Substitutions in a minibinder against a Linum lipid-transfer protein

The target is the non-specific lipid-transfer protein from Linum.

Target sequence: MISQSATRSDAAVVGCNDVRSKAGPCLSYAEGKGDQNTVPPACCDGMRNISAEAKTVEDKKGVCNCLRQVFQMFKKGLVDSWLQQIPGRCGVDVPFKLSIDADCDRFDIETPLV

Starting binder sequence: SDEQFENLIALVIRMLDKLAEEVKGGSDDDKAIFRRAVKIYEEIKKNPDSDDKEQKFDEVFKIMPQLKQLLDEKQ

The predicted pose of the binder on its target:
């Protein structure tokens, strides 16, 4: 095993490919080109599944890091305000900020994510 | 699952399309990395039931952002 396990527990999380597969459908909306009021159902379903899977602070940090990698790849084409609206528009309580530049090292479980 | 696989493939395609445009201005080494990513994608598509497809996804999702960074540094 490579020693990357010492980088907190992001390696113990829901796997990054699982996260990628669930968040990928959000990219078409996050580009800001369509109807702002209509988040793709696959995006909302993915966010709902990720929220249900990320139970610990370590899970949440791992998910955050996986998502940041995906969004950074497309950052020049993404509209961060649309990305941030996804949890609210989907009616999903996502326990982390959905953003291109999310701070994955600062997770307060006691602080509601809105 | 079949849905997970399709979503990952769609994401890989989207990343490759982004890189394909940008790599045109890259070095021969940059283009070789891009061809490596394409080859991994093709291997995944050819053998979707392969025991190592997860590792291939991990590899392609590692090298594509690395290539992006190299191309961005040449701006």
């Amino acid at each position: 095993m490579i020693s990357q396990s010492a980088t907190r527990s992001d390696a113990a999380v829901v796997g990054c490919n699982d996260v990628r597969s669930k968040a990928g459908p959000c990219l078409s909306y996050a580009e800001g080109k369509g109807d702002q009021n209509t988040v793709p159902p696959a995006c909302c379903d993915g966010m709902r599944n990720i929220s249900a899977e990320a139970k610990t602070v370590e899970d949440k940090k791992g998910v955050c890091n996986c998502l940041r990698q995906v969004f950074q790849m497309f950052k020049k084409g993404l509209v961060d305000s649309w990305l941030q609206q996804i949890p609210g528009r989907c009616g999903v309580d996502v326990p982390f900020k959905l953003s291109i530049d999310a701070d994955c090292d600062r997770f307060d479980i006691e602080t509601p994510l809105v | 699952s079949d849905e997970q696989f399709e979503n990952l493939i769609a994401l890989v395609i989207r990343m490759l399309d982004k890189l394909a445009e940008e790599v045109k201005g890259g070095s021969d080494d940059d283009k070789a990395i891009f061809r490596r990513a394409v080859k991994i994608y093709e291997e995944i598509k050819k053998n979707p039931d392969s025991d190592d497809k997860e590792q291939k996804f991990d590899e392609v999702f590692k090298i594509m952002p690395q290539l992006k960074q190299l191309l961005d540094e040449k701006q």

All structures and binding outcomes described here are computed predictions, not measurements.

1. What follows from Q4A+E54D, in the binder's first and third helices? The pair is predicted to be neutral. Binder Q4 rests against target S21, and binder E54 hydrogen-bonds to target N17, whereas the shorter replacements only graze these partners. Binder K18 meanwhile gains contact with target F74, so the losses may be either unimportant or offset. The starting design remains the incumbent, the best so far on which each round builds.

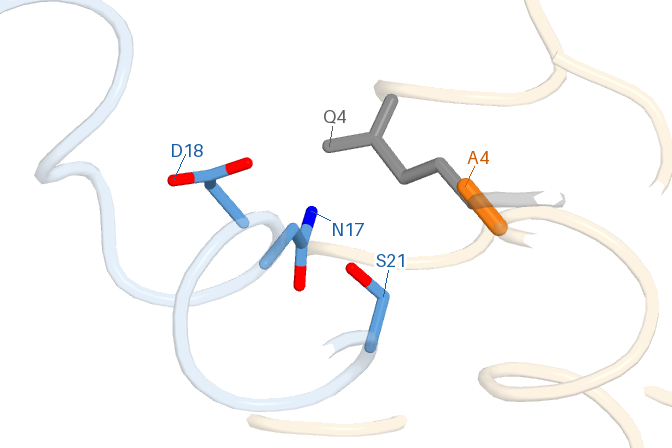
Q4A near target N17, D18 and S21, with the old side chain gray, the new one orange and target residues blue. Only one of the repeated predictions is pictured each time, with dashes for its possible hydrogen bonds; some don't hold up in repeat predictions, and the text doesn't count them.

2. How does the binder fare with K53V+D58E, both in helix 3? This is a predicted gain and becomes the incumbent. Position 53 has no lasting target contact in either form, and the longer E58 gives up a hydrogen bond to target N17. Elsewhere, binder Q4 bonds to target D18, and binder K18 settles against target M73 and F74. The benefit may be indirect, and neither substitution can be credited alone.

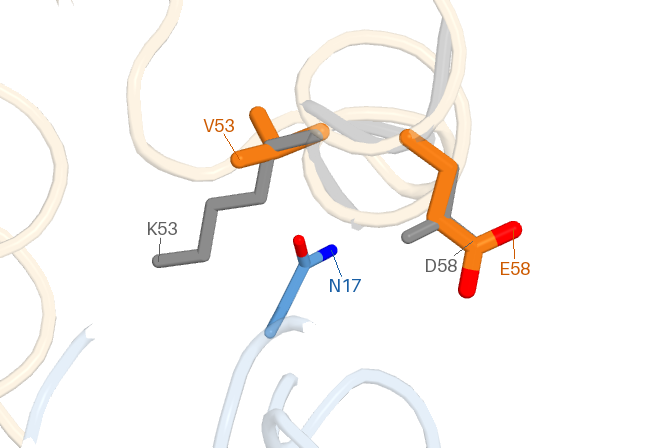
D58E+K53V with target N17, the old binder superposed on the new pose.

3. What is the effect of D2K+K18Y in helix 1 together with D49G in a loop? The set is predicted to be severely damaging. Binder positions 2 and 49 make no steady contact before or after. Y18 only brushes target M73 and K76, where lysine lay against M73 and F74. A rigid ring may fit here less well than a flexible chain, although the glycine could also loosen the binder's fold.

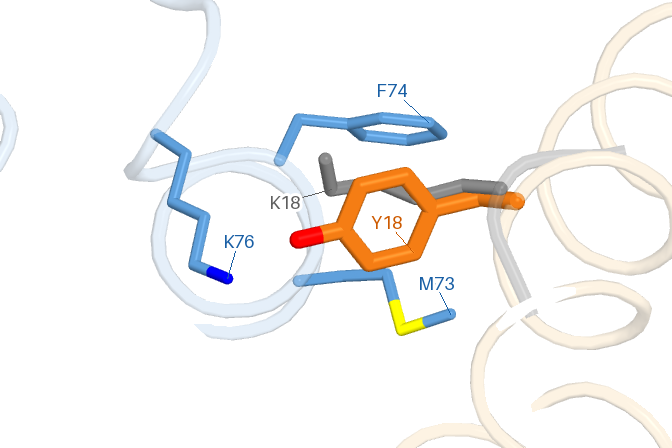
K18Y with target M73, F74 and K76.

4. What happens when helix 3 receives D52K+E59K+P65N? The substitutions are predicted to stabilize the complex and are carried forward. Binder P65 leaned on target Q69 and M73; N65 instead uses its amide to hydrogen-bond to Q69. Neither new lysine engages the target, but binder D72 gains a salt bridge with target K75, and binder R14 is no longer near the like charge of target K33. Better polar pairing plausibly explains the combined result.

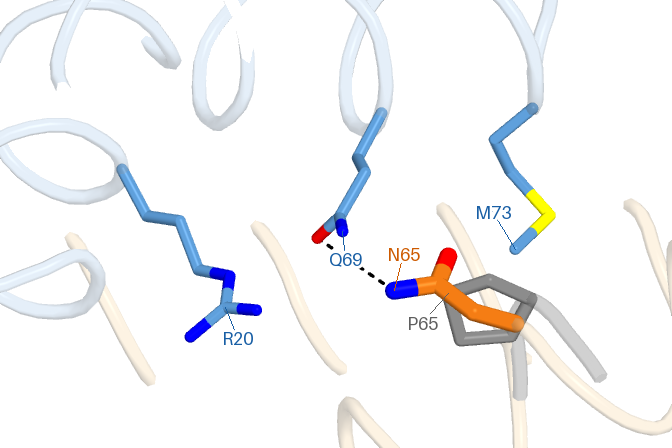
P65N with target R20, Q69 and M73, the old binder superposed on the new pose.

5. How does L8I+F57M, in helices 1 and 3, compare with the incumbent? It brings a large predicted loss. Binder I8 still meets target N17, R20 and S21, and M57 touches N17 more than phenylalanine did, so local contacts explain little. Farther away, binder D72 loses its bridge to target K75, and binder R14 again approaches target K33, either of which may contribute.

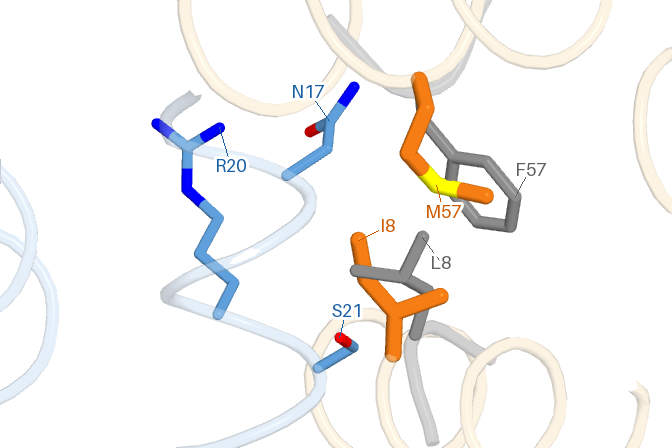
L8I+F57M with target N17, R20 and S21.

6. What comes of E58D+M64Y in helix 3? The pair is predicted to be strongly deleterious. Binder D58 recovers its hydrogen bond to target N17, and Y64 presses on target M73, which methionine hardly reached. However, binder L11, M15 and L19 lose contact with target V70, F74 and M73, respectively. The bulky ring may gain its contact at the expense of helix 1's nonpolar packing.

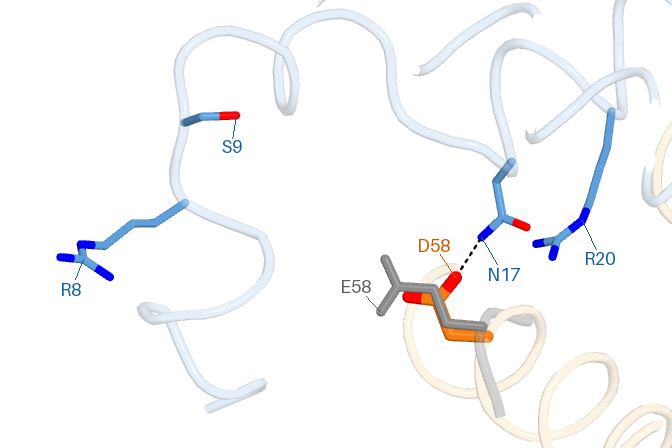
E58D with target R8, S9, N17 and R20.

7. What does Q4L+M15L do in helix 1? It is predicted to destabilize the complex substantially. The leucines keep the old partners, target S21 for position 4 and target M73 and F74 for position 15, but binder L19 parts from M73. Branching at position 15 might disturb this neighboring contact, though the round does not separate the two substitutions.

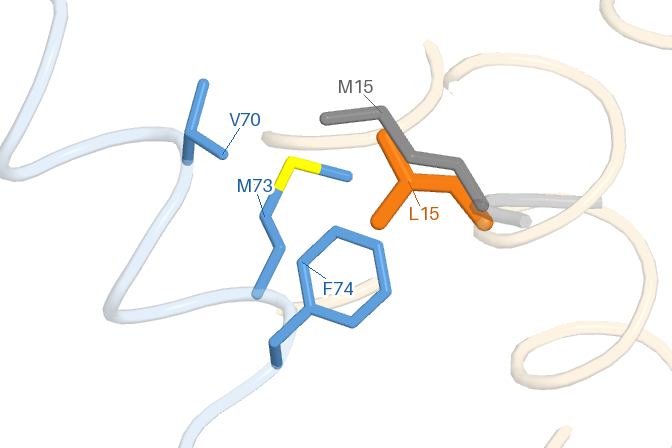
M15L with target V70, M73 and F74.

8. How does the binder fare with M15A+K18V in helix 1? The pair is predicted to be advantageous and joins the incumbent. Although smaller, binder A15 still meets target M73 and F74, and V18 retains F74. Binder E22 gains a salt bridge with target K76, while binder L11 leaves target V70. Compact nonpolar side chains may let this stretch of helix seat better against the methionine and aromatic ring.

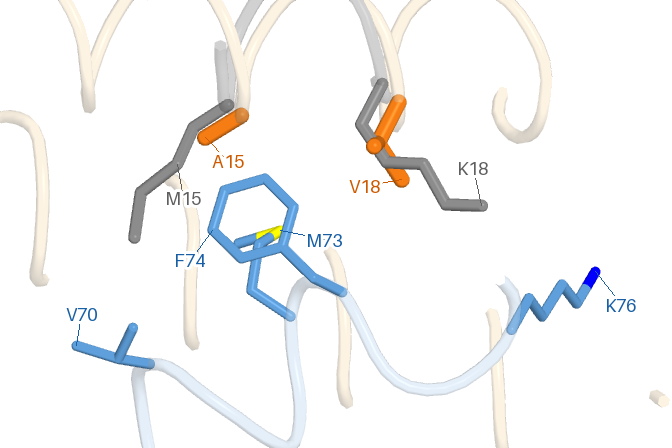
M15A+K18V with target V70, M73, F74 and K76.

9. What follows from A15I+N65L, in helices 1 and 3? The result is a predicted loss. Binder I15 keeps target M73 and F74, but binder L19 again loses M73. L65 lies against target Q69 and M73 without the hydrogen bond that asparagine made to Q69. Crowding at position 15, the missing polar bond, or both could be responsible.

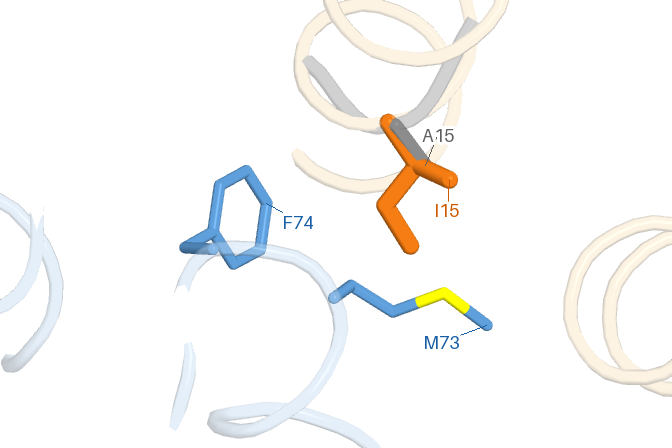
A15I with target M73 and F74.

10. What is the effect of V18I+M64A+D72G, spread over the same two helices? It is predicted to be highly damaging. Binder position 18 stays on target F74, and position 64 still only skims target M73. G72 cannot form the salt bridge to target K75, and binder E22 and L19 lose target K76 and M73, respectively. The lost charge pairs are a likely cost, and glycine may also weaken the helix.

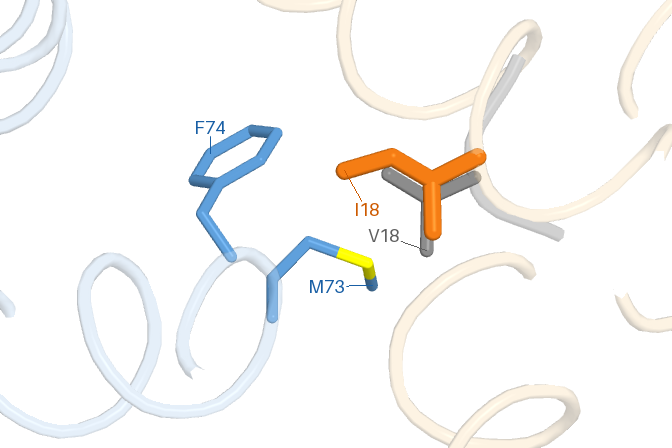
V18I with target M73 and F74.

11. What happens with L19V in helix 1 and F57Q+K68Y in helix 3? A large loss is predicted, along with a shifted pose. Binder Q57 hydrogen-bonds to target N17, which F57 barely reached, and Y68 adds target Q69 to its M73 contact. Yet the shorter V19 no longer reaches M73, nor does binder A15. The new contacts apparently cannot make up for the disturbed fit of helix 1.

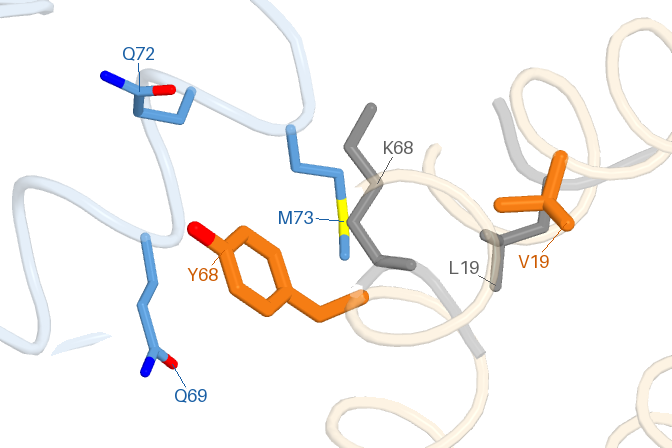
K68Y+L19V with target Q69, Q72 and M73, the old binder superposed on the new pose.

12. How does N7Q+E54D, in helices 1 and 3, compare with the incumbent? It is predicted to be tolerated, with no clear benefit, and is not kept. Binder Q7 loses asparagine's hydrogen bond to the backbone of target S21 but touches both S21 and P25. Binder D54 keeps a backbone hydrogen bond with target N17 and bonds further to that residue. These positions seem to accept close polar relatives, unless the effects cancel.

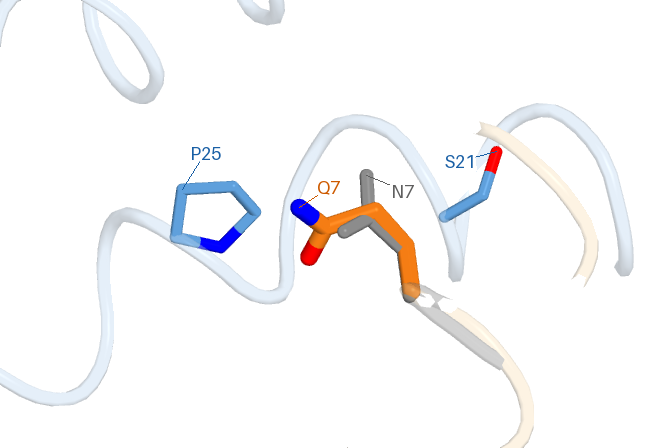
N7Q with target S21 and P25.

13. What comes of L8I+F61Y, again in helices 1 and 3? The pair is predicted to be deleterious. Binder Y61 lies on target R20 as phenylalanine did, but I8 loses R20, and binder A15 loses target F74. Both rounds containing L8I fare poorly, which suggests that branching next to the backbone is unsuitable here, although L8I is never tested alone.

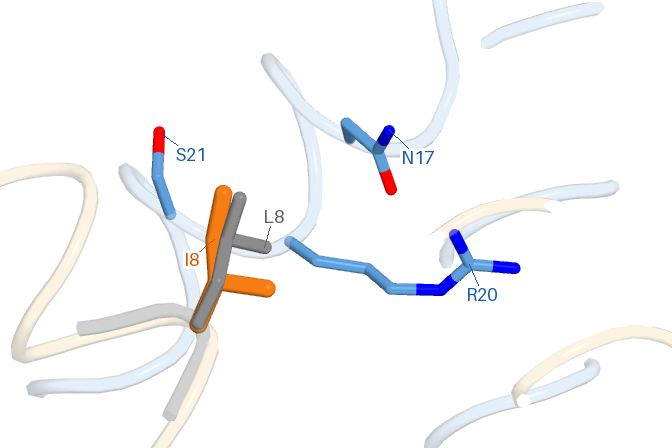
L8I with target N17, R20 and S21.

14. What does R14M in helix 1 do alongside K68Y in helix 3? Together they are predicted to destabilize the complex greatly. Binder M14 preserves packing against target L27 and F74 but lacks the charge to pair with target E31. Y68 spreads from target M73 onto Q72 and K75, while binder L19 loses M73 and binder N65 loses its bond to target Q69. Broader packing seems a poor exchange for these interactions.

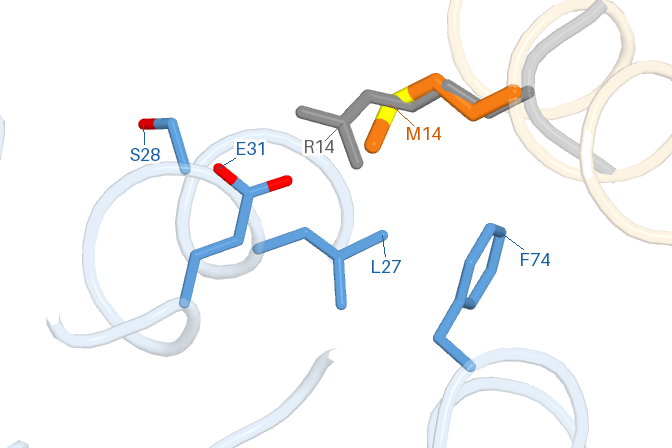
R14M with target L27, S28, E31 and F74.

15. How does the binder fare with L11T+R14V in helix 1? The predicted loss is large. Both new residues still touch target F74, but T11 loses target R20, and V14 loses target L27 and the salt bridge with E31. These short side chains probably lack the reach of leucine and arginine, and both are less favorable in a helix.

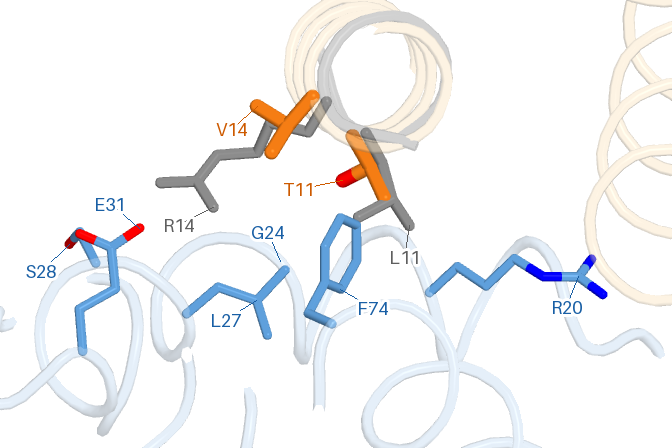
R14V+L11T with target R20, G24, L27, S28, E31 and F74.

16. What follows from N65P+K68N in helix 3? The pair is predicted to be very damaging. Binder P65 touches target Q69 without hydrogen-bonding to it, and N68 keeps lysine's contact with target M73. This agrees with round 4 in suggesting that asparagine suits position 65 better than proline, though shortening residue 68 may also matter.

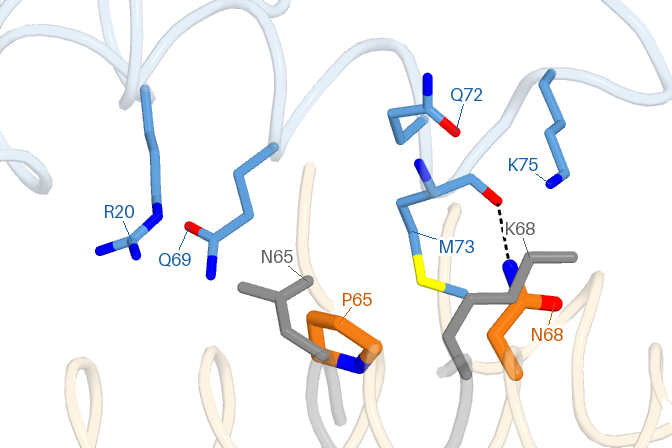
K68N+N65P with target R20, Q69, Q72, M73 and K75.

17. What is the effect of L11D+E54H, in helices 1 and 3? It is predicted to be strongly deleterious. Binder L11 nestled against target R20 and F74, whereas D11 makes only glancing contacts and forms no salt bridge with R20. Binder H54 adds bonding and packing with target N17. The likelier cause is therefore a short, charged side chain where nonpolar packing used to be.

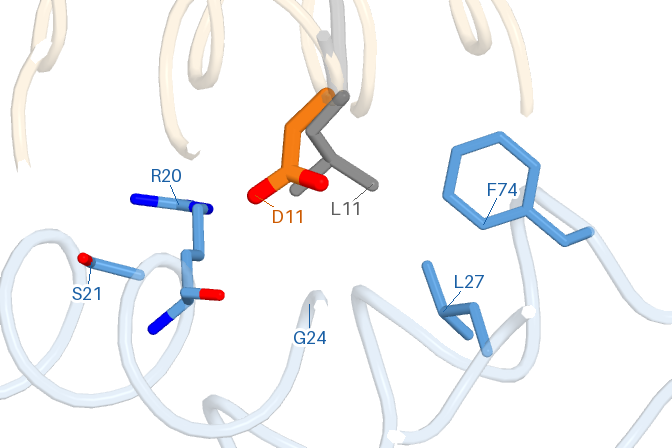
L11D with target R20, S21, G24, L27 and F74.

18. What happens with L11H+R14S in helix 1 and E58D in helix 3? The set is predicted to destabilize the complex. Binder H11 retains target R20 and F74 and adds V70, and D58 bonds to target N17. However, binder S14 gives up target L27 and E31, and binder A15 loses F74. Removing the arginine plausibly outweighs the added contacts.

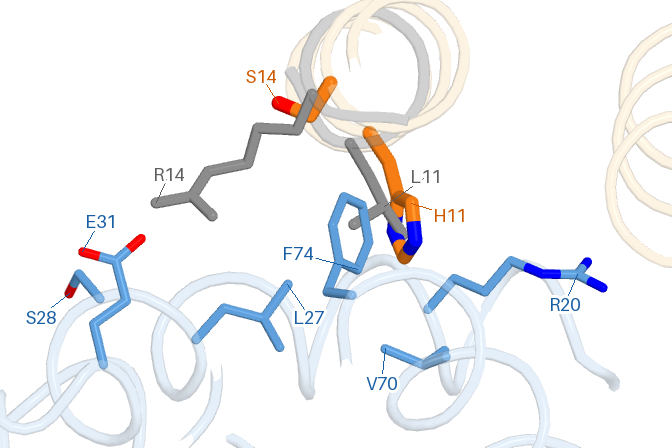
L11H+R14S with target R20, L27, S28, E31, V70 and F74.

The best design overall is the incumbent from round 8, carrying M15A+K18V+D52K+K53V+D58E+E59K+P65N. It represents a large predicted gain over the start, and its interface is modelled with confidence.

Final binder sequence: SDEQFENLIALVIRALDVLAEEVKGGSDDDKAIFRRAVKIYEEIKKNPDSDKVEQKFEKVFKIMNQLKQLLDEKQ

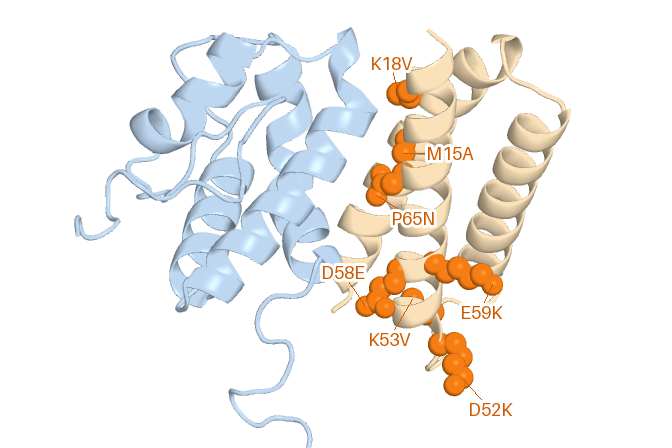
The whole final complex, with the target pale blue, the binder pale orange and side chains that differ from the start as orange spheres.

The predictions favor a binder whose first helix presents a closely fitted nonpolar face. That means leucines at 8 and 11 against target R20, with L11 also reaching F74, compact A15 and V18 at the target's M73 and F74 patch, and L19 on M73. Every round that loses this last contact is a predicted loss. In helix 3, binder F61 covers target R20 and binder K68 flanks target M73.

Around this core, the predictions favor complementary polar partners: binder R14 for target E31, E22 for K76, D72 for K75, and N65 for Q69. Binder positions 4, 7 and 54 appear to allow modest changes, and extra hydrogen bonds to target N17 bring no evident reward. Because substitutions always come in groups, individual preferences remain inferences. With that caution, the predictions argue against polar residues at 11, isoleucine at 8, branched residues at 15, a shorter residue at 19, tyrosine at 18, 64 or 68, and removal of the salt bridges.